Target, the His/Gly/Thr/Pro-type tRNA ligase C-terminal domain-containing protein from Actinomycetes: MWPLSVAPFHVAVVPAQTTDDVTAAAEDVYANLAAAGVEVVIDDRAERAGVKFRDVELTGIPYRVTIGRRALAEGMAEVTARATGETEKVPLDAVVAHVRSLVNA

Starting nanobody, numbered sequentially along its chain: EVKLVESGGGLVQPGGSLRLSCAASGSISSFRAMGWYRQTPGKQRDLVADILSNGKIFYGDSVKGRFTISRDNTKNTVYLQMNSLKPEDTAVYYCYGYEKGSGTYWGQGTQVTVSS

Predicted complex (target, then binder):
């Protein structure tokens, strides 16, 4: 799914588990980001989260939005900046605005 | 706590115009984004347009060229000029503002109906 070619994606959405609640939320975040004009990809492989995180980092995508079961139970997603390694918890209804503010800085 | 109040909705014929206003009860200087979503019954809210703190603007594909968003920071107000309205534009329009740390503020919504 993740070619080594130069793809100009700014954001990767990563479901951390394969459960229906996590995958549905990740698909929704992906669709809303795409509809808002964000160059976004989703890693929906049935792989461990650590593998997906490593692959996103290796492709050079500047931001990762992680949908994990714990954060999702709190109505939150995690947004990680590759450049700083910093992760922020962001309410699901604010992810699009937050990500747009980052990629258009 | 900032409150957002929409005004300017109503009934209009196809091809008509409406101007929506969203007044904030306090300063919007810390907001990273402000703008408008719309929602038809049974569907998720769709982003119509917004302005980021650095002035960059987004328009949804279905409204591009017909709608214009603007912001007046001295009045803490965002406007949406809606021209060439179509029946598909019928929805409840929600003003929103995003502030890092606080999350998203939503107005109560204003109905726009485009019908003969």
């Amino acid at each position: 799914m993740w070619p080594l070619s130069v793809a100009p994606f700014h954001v990767a959405v990563v479901p951390a588990q394969t459960t229906d609640d996590v995958t549905a939320a990740a698909e929704d975040v992906y669709a809303n980001l795409a509809a808002a004009g964000v160059e976004v990809v989703i890693d929906d492989r049935a792989e461990r989260a650590g593998v997906k995180f490593r692959d996103v980092e290796l492709t050079g995508i500047p931001y990762r939005v992680t949908i994990g079961r714990r954060a999702l139970a709190e109505g939150m997603a995690e947004v990680t900046a590759r450049a700083t390694g910093e992760t922020e918890k962001v309410p699901l209804d604010a992810v699009v605005a937050h990500v747009r503010s980052l990629v258009n800085a | 706590e900032v409150k957002l109040v929409e005004s300017g909705g109503g009934l209009v014929q196809p091809g008509g115009s409406l101007r929506l206003s969203c007044a904030a009860s306090g300063s919007i200087s810390s907001f990273r984004a402000m703008g408008w979503y719309r929602q038809t019954p049974g569907k998720q809210r769709d982003l119509v347009a917004d302005i980021l703190s650095n002035g960059k603007i987004f328009y949804g594909d279905s409204v591009k060229g017909r709608f214009t968003i603007s912001r007046d920071n001295t009045k803490n107000t965002v406007y949406l000029q809606m021209n060439s309205l179509k029946p598909e534009d019928t929805a409840v329009y929600y003003c929103y503002g995003y502030e890092k740390g606080s999350g998203t503020y939503w107005g109560q919504g204003t109905q726009v109906t485009v019908s003969s």

All structures and binding effects here are computed estimates that no experiment has tested.

## Variant 1

Problem: What happens when the binder takes L52E and F58L in CDR2, with Y98W and T104I in CDR3?

Solution: The set is expected to hurt badly, and no reliable complex emerges. In the starting design, binder L52 and F58 lie against target R100, Y98 packs on target A94, A97 and H98, and T104 hydrogen bonds to the backbone of target D93. With all four changed, no single mutation can be blamed.

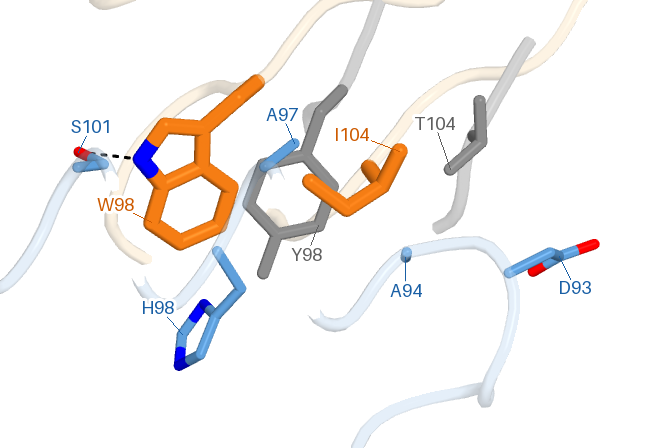
Y98W and T104I near target D93, A94, A97 and H98, with old side chains gray, new ones orange and target residues blue. In every panel, a dashed line is a polar contact in that particular model; some don't hold up in repeat predictions, and the text doesn't count them.

## Variant 2

Problem: How do F58Y in CDR2 and Y98R in CDR3 affect the binder?

Solution: They are expected to hurt greatly, leaving its placement uncertain. Binder F58 rests on target A36 and R100, while Y98 covers two helical alanines and hydrogen bonds to target H98. A charged arginine plausibly suits that largely nonpolar patch poorly, though the added hydroxyl at 58 may also matter.

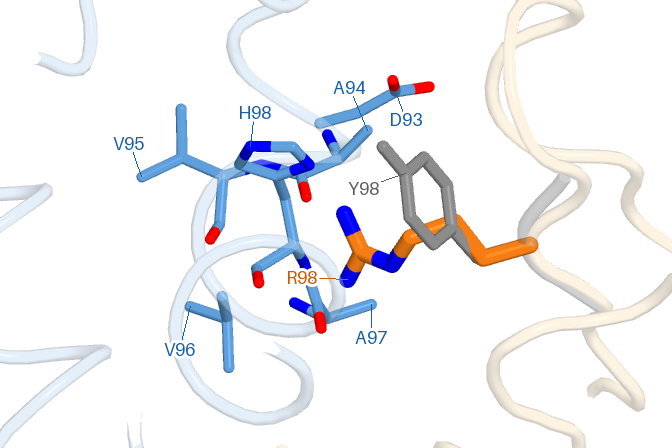
Y98R, overlaid on the earlier pose, near target A94, A97 and H98.

## Variant 3

Problem: What comes of shrinking two binder side chains with L52G and Y98A?

Solution: This is expected to hurt severely, and the model finds no convincing fit. Glycine has no side chain to replace the leucine's packing on target R100 and N104, and alanine lacks the tyrosine's reach. Both CDR2 and CDR3 probably lose buried surface.

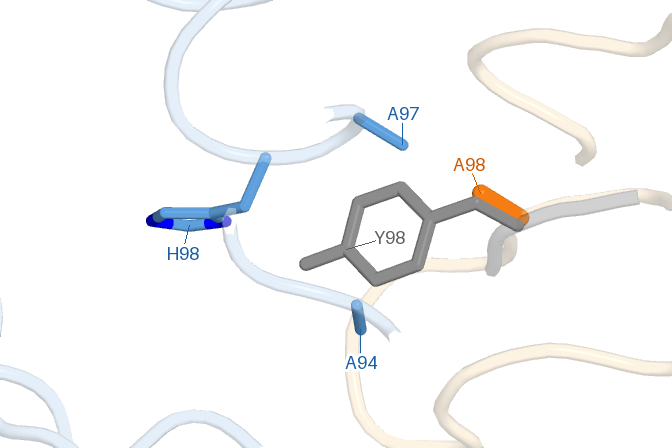
Y98A, overlaid on the earlier pose, near target A94, A97 and H98.

## Variant 4

Problem: How does the binder fare with D50T and L52R in CDR2, plus Y96M and Y98A in CDR3?

Solution: The mutations are expected to hurt a great deal, with no dependable binding mode. Binder D50 forms a salt bridge with target R100, which threonine cannot make, and L52R puts a like charge beside that arginine. Binder Y96 only grazes target A97, so losing the ring at 98 may matter more.

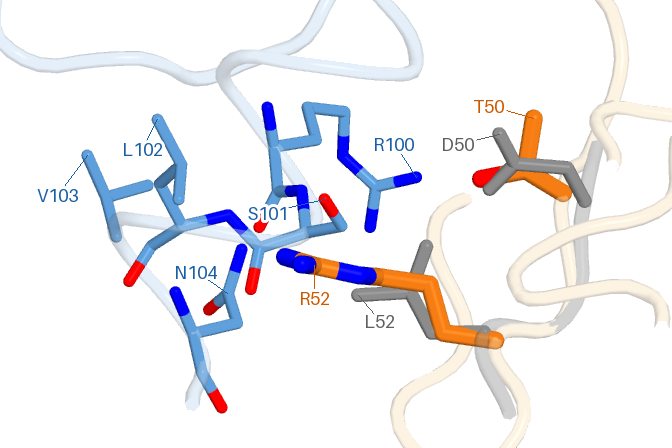
L52R and D50T, overlaid on the earlier pose, near target R100 and N104.

## Variant 5

Problem: What does Y98K do on its own in the binder's CDR3?

Solution: This one mutation is expected to hurt sharply, and the complex is no longer predicted reliably. Lysine is long enough to reach the target, but it is flexible and charged. The likely lesson is that target A94, A97 and H98 prefer a broad, uncharged partner.

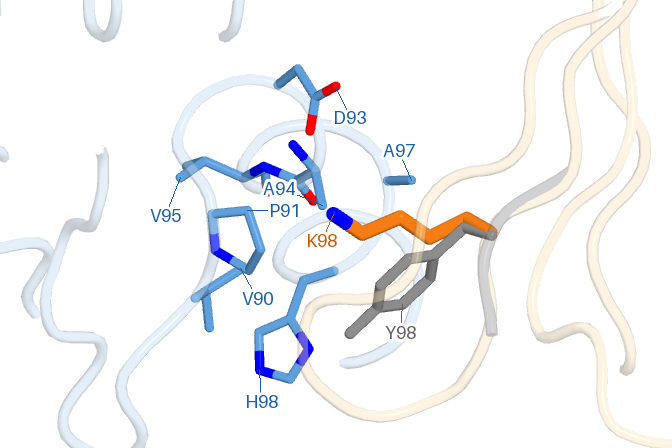
Y98K, overlaid on the earlier pose, near target A94, A97 and H98.

## Variant 6

Problem: What is the effect of K100R in the binder's CDR3?

Solution: It is expected to help, and it becomes the baseline. The lysine forms a salt bridge with target E88, on a strand. Arginine keeps that bridge and also packs on target H98. Its flat guanidinium group offers a wider surface than lysine's tip, which probably explains the gain.

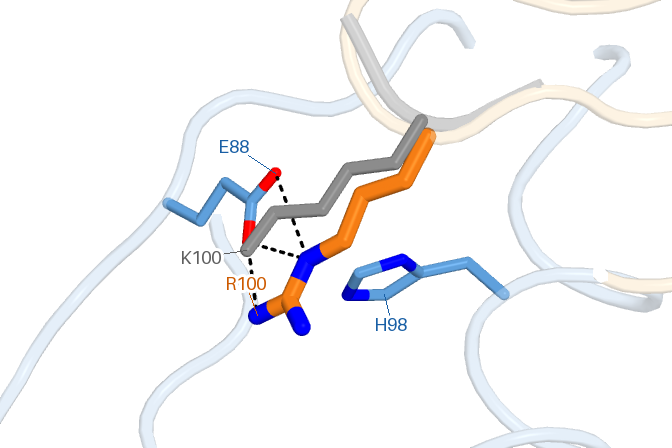
K100R with target E88 and H98.

## Variant 7

Problem: What follows from R32L in CDR1, F58Y in CDR2, and Y96G and T104Y in CDR3?

Solution: Relative to the new baseline, they are expected to hurt heavily, and no trustworthy pose results. Binder R32 packs on target S101, F58 on target A36 and R100, and T104 bonds to the backbone of target D93. Glycine at 96 might also loosen the base of CDR3, but the causes cannot be separated.

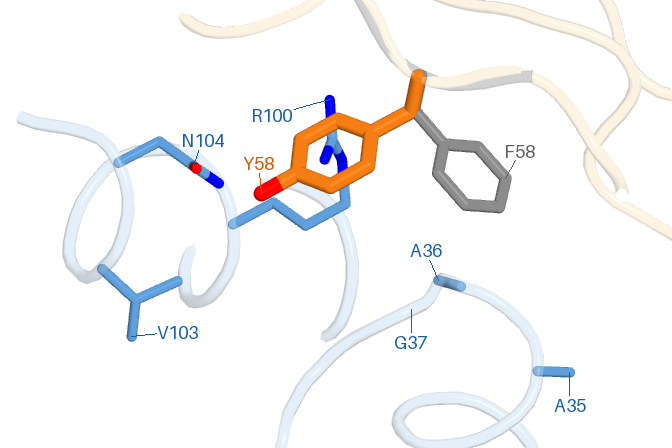
F58Y, overlaid on the earlier pose, near target A36 and R100.

## Variant 8

Problem: How does the binder respond to larger side chains from L52F in CDR2 and G103L in CDR3?

Solution: The pair is expected to hurt substantially. Binder F52 still packs on target R100 but trades target N104 for S101. Binder Y98 likewise gains target S101 and leaves A94, while binder R100 loses both target E88 and H98. Position 103 makes no steady contact before or after, so either mutation may be unseating CDR3 indirectly.

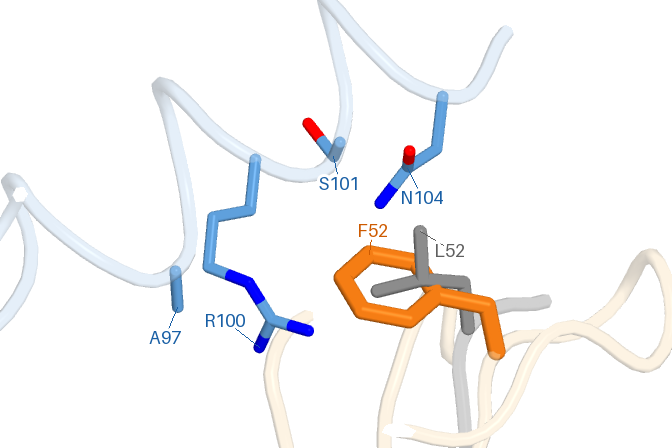
L52F with target R100, S101 and N104.

## Variant 9

Problem: What do A33I in CDR1, F58M in CDR2, and Y96K and T104Y in CDR3 do together?

Solution: They are expected to hurt by a wide margin, and the binder cannot be placed with confidence. Binder A33 and Y96 only brush target A97, so added bulk or charge there could be awkward. The ring against target A36 and R100 and the threonine's hydrogen bond disappear too.

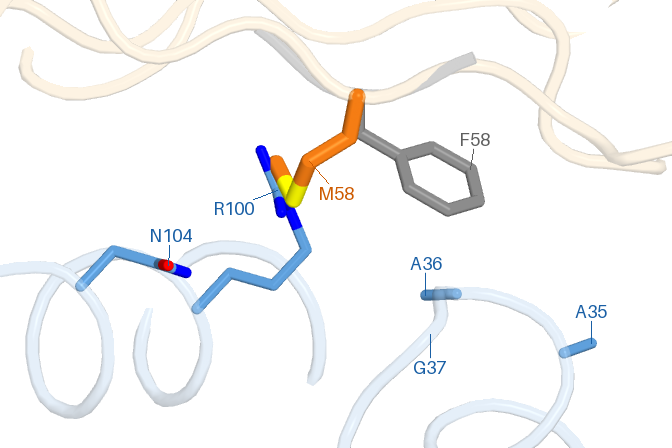
F58M, overlaid on the earlier pose, near target A36 and R100.

## Variant 10

Problem: What is the outcome of the binder mutations L52S and Y98L?

Solution: They are expected to hurt considerably, leaving the complex unresolved. Serine is probably too short to cover target R100 and N104. Leucine keeps position 98 hydrophobic, but lacks the flat face that tyrosine lays across the target's helix.

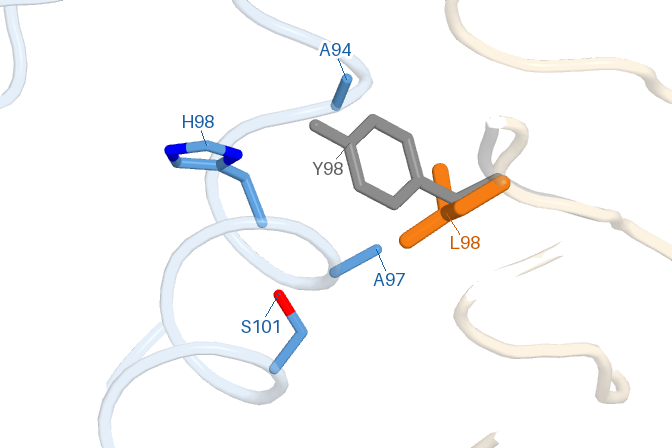
Y98L, overlaid on the earlier pose, near target A94, A97 and H98.

## Variant 11

Problem: Where do L52V in CDR2 and Y98L, R100E and G103K in CDR3 leave the binder?

Solution: The combination is expected to hurt markedly, and the binder shifts. Its V52 retains only target N104, and L98 only target H98. Binder E100 loses the salt bridge to target E88, which now shares its charge, and K103 finds no steady partner. Framework Y37 and R45 pick up target A97 and D93, but Q44 and L47 lose target D28 and A36.

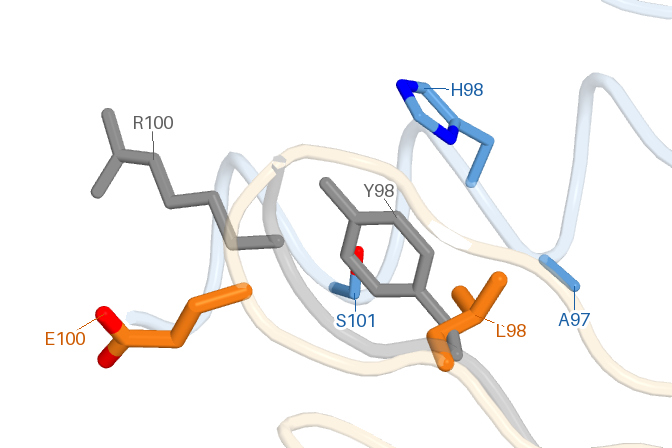
Y98L and R100E near target A97, H98 and S101, with the old binder overlaid on the new pose.

## Variant 12

Problem: How do R32P and A33D in CDR1 change the binder's prospects?

Solution: They are expected to hurt strongly. Binder P32 hardly reaches target S101, where the arginine packs. D33 moves from a glancing touch to packing on target A97, and framework Q44 loses its hydrogen bond to target D28. These modest changes do not fully explain the drop; proline may distort the loop, or aspartate may be partly buried without a partner.

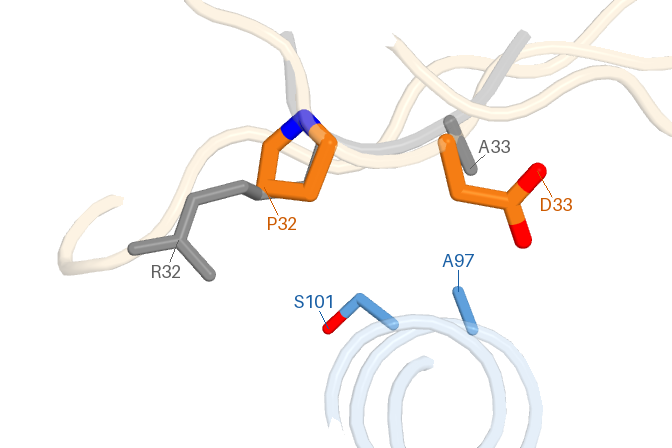
A33D and R32P with target A97 and S101.

## Variant 13

Problem: What results from pairing Y98F with T104M in the binder's CDR3?

Solution: The pair is expected to help and joins the baseline. Binder F98 keeps the packing on target A94, A97 and H98 but gives up the hydrogen bond. M104 exchanges a backbone hydrogen bond for packing on target D93 and A94. Nonpolar coverage seems to suit this helix, though neither mutation is tested alone.

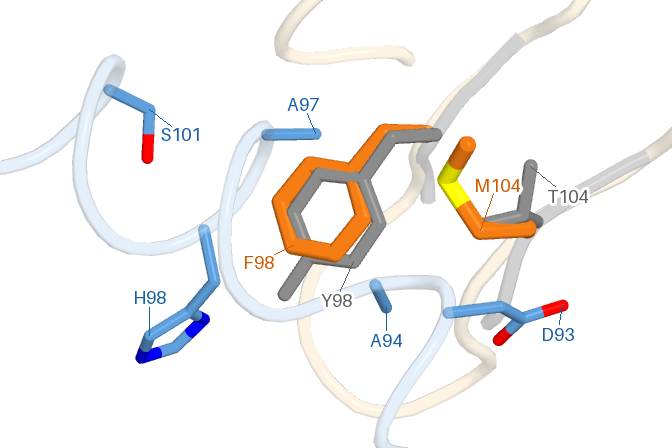
Y98F and T104M with target D93, A94, A97 and H98.

## Variant 14

Problem: What about K56S and F58M in CDR2, with G103Q and M104I in CDR3?

Solution: These are expected to hurt badly, with no credible docking. In the baseline, binder K56 packs on target N104 and hydrogen bonds to its backbone, which serine may be too short to do. F58 loses its ring, G103 gains bulk beside target A94, and branched isoleucine may not match methionine's reach.

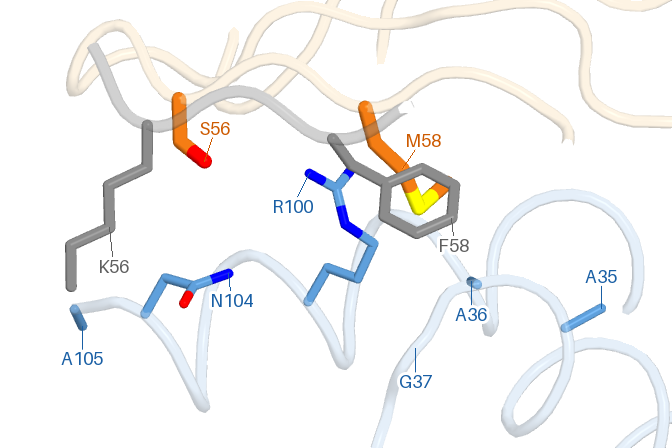
F58M and K56S near target A36, R100 and N104.

## Variant 15

Problem: What does A33S alone do in the binder's CDR1?

Solution: It is expected to hurt greatly, and the pose becomes uncertain. Binder A33 has no steady target contact in this baseline, so the contacts do not explain why one added hydroxyl costs so much.

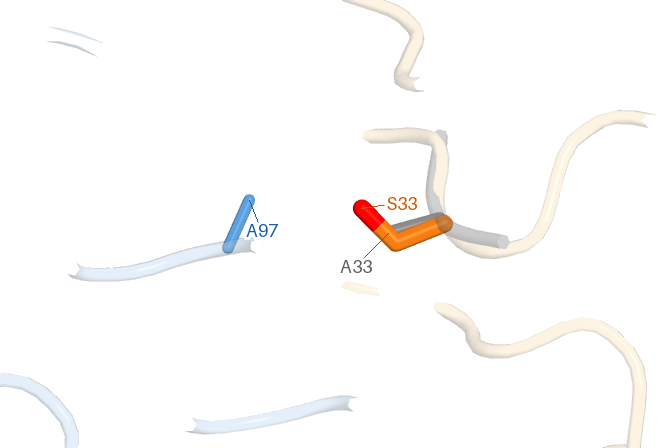
A33S, overlaid on the earlier pose, near target A97.

## Variant 16

Problem: How does the binder fare with R32D, A33S and M34T in CDR1, plus E99I in CDR3?

Solution: Together they are expected to help, and all four enter the baseline. Binder D32 gives up the packing on target S101, S33 just brushes target A97, and positions 34 and 99 remain without steady contacts. Binder D50 adds packing to its salt bridge with target R100, perhaps through a subtle loop adjustment. Since A33S is unfavorable alone, its effect appears to depend on the accompanying mutations.

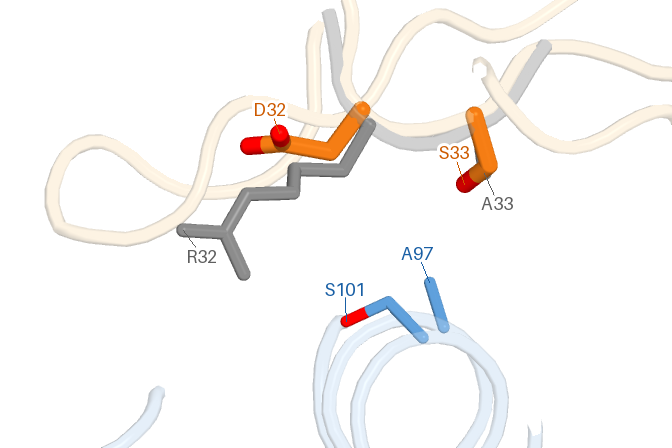
R32D and A33S near target A97 and S101.

## Variant 17

Problem: What comes of N54P in CDR2 with F98W, R100D and M104K in CDR3?

Solution: They are expected to hurt severely, and the model settles on no clear arrangement. Proline cannot donate binder N54's hydrogen bond to the backbone of target N104, and aspartate would likely repel target E88. Tryptophan may crowd the alanine patch, while lysine brings charge to where methionine packs.

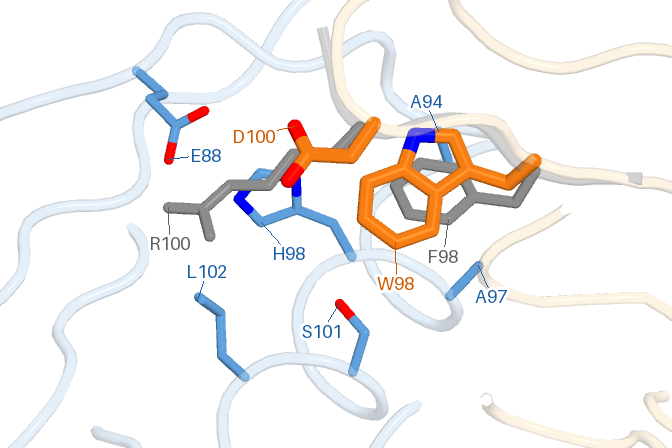
R100D and F98W, overlaid on the earlier pose, near target E88, A94, A97 and H98.

## Variant 18

Problem: What happens when the binder's two phenylalanines at the interface undergo F58E and F98S?

Solution: The changes are expected to hurt heavily, with no reliable complex. Glutamate could in principle pair with target R100, but it replaces a ring that also covers target A36. Serine probably leaves target A94, A97 and H98 uncovered.

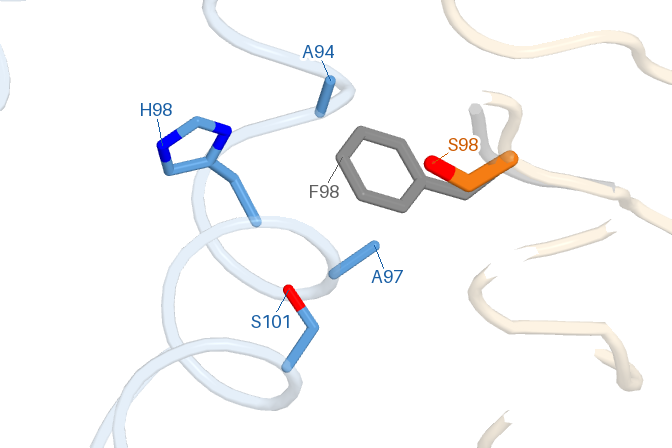
F98S, overlaid on the earlier pose, near target A94, A97 and H98.

## Variant 19

Problem: What is the effect of N54S in CDR2 with R100K in CDR3?

Solution: The pair is expected to hurt, so the baseline stays. Binder S54 loses the hydrogen bond to the backbone of target N104, and K56 switches from that backbone to the side chain. Binder K100 packs on target H98 but here misses the salt bridge with E88. That fits the earlier preference for arginine, although N54S may share the cost.

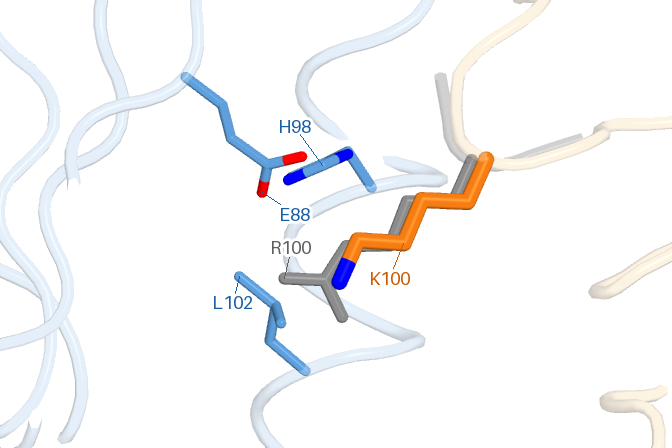
R100K near target E88 and H98.

## What the target wants

The best design is variant 16, carrying R32D, A33S, M34T, Y98F, E99I, K100R and T104M. It has a confidently modelled interface and is predicted to bind far better than the start.

Final sequence: EVKLVESGGGLVQPGGSLRLSCAASGSISSFDSTGWYRQTPGKQRDLVADILSNGKIFYGDSVKGRFTISRDNTKNTVYLQMNSLKPEDTAVYYCYGFIRGSGMYWGQGTQVTVSS

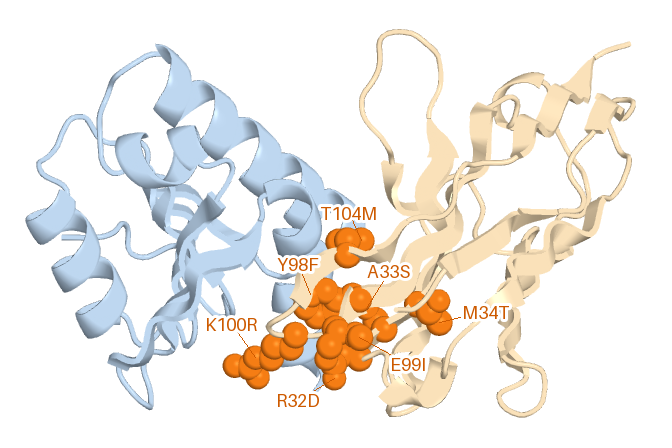
The final complex, with the target pale blue, the binder pale orange and side chains that differ from the start as orange spheres.

In CDR3, the predictions favor phenylalanine at 98 over target A94, A97 and H98, together with methionine at 104 against target D93 and A94. They favor arginine at binder position 100, where it reaches both target E88 and H98.

In CDR2, they favor keeping D50 as the salt-bridge partner of target R100, with L52 and F58 packing on that arginine, and N54 and K56 hydrogen bonding to the backbone of target N104. These positions change only alongside others, so their individual importance is inferred. Framework L47 packs on target A36, and W106 hydrogen bonds to target D93.

The predictions disfavor lysine at binder position 98, and every variant with a nonaromatic residue or tryptophan there also fares poorly, as do those with an acid at 100 or a replacement at 52 or 58. CDR1 makes little direct contact but is sensitive to context, so its three mutations are best kept together with E99I.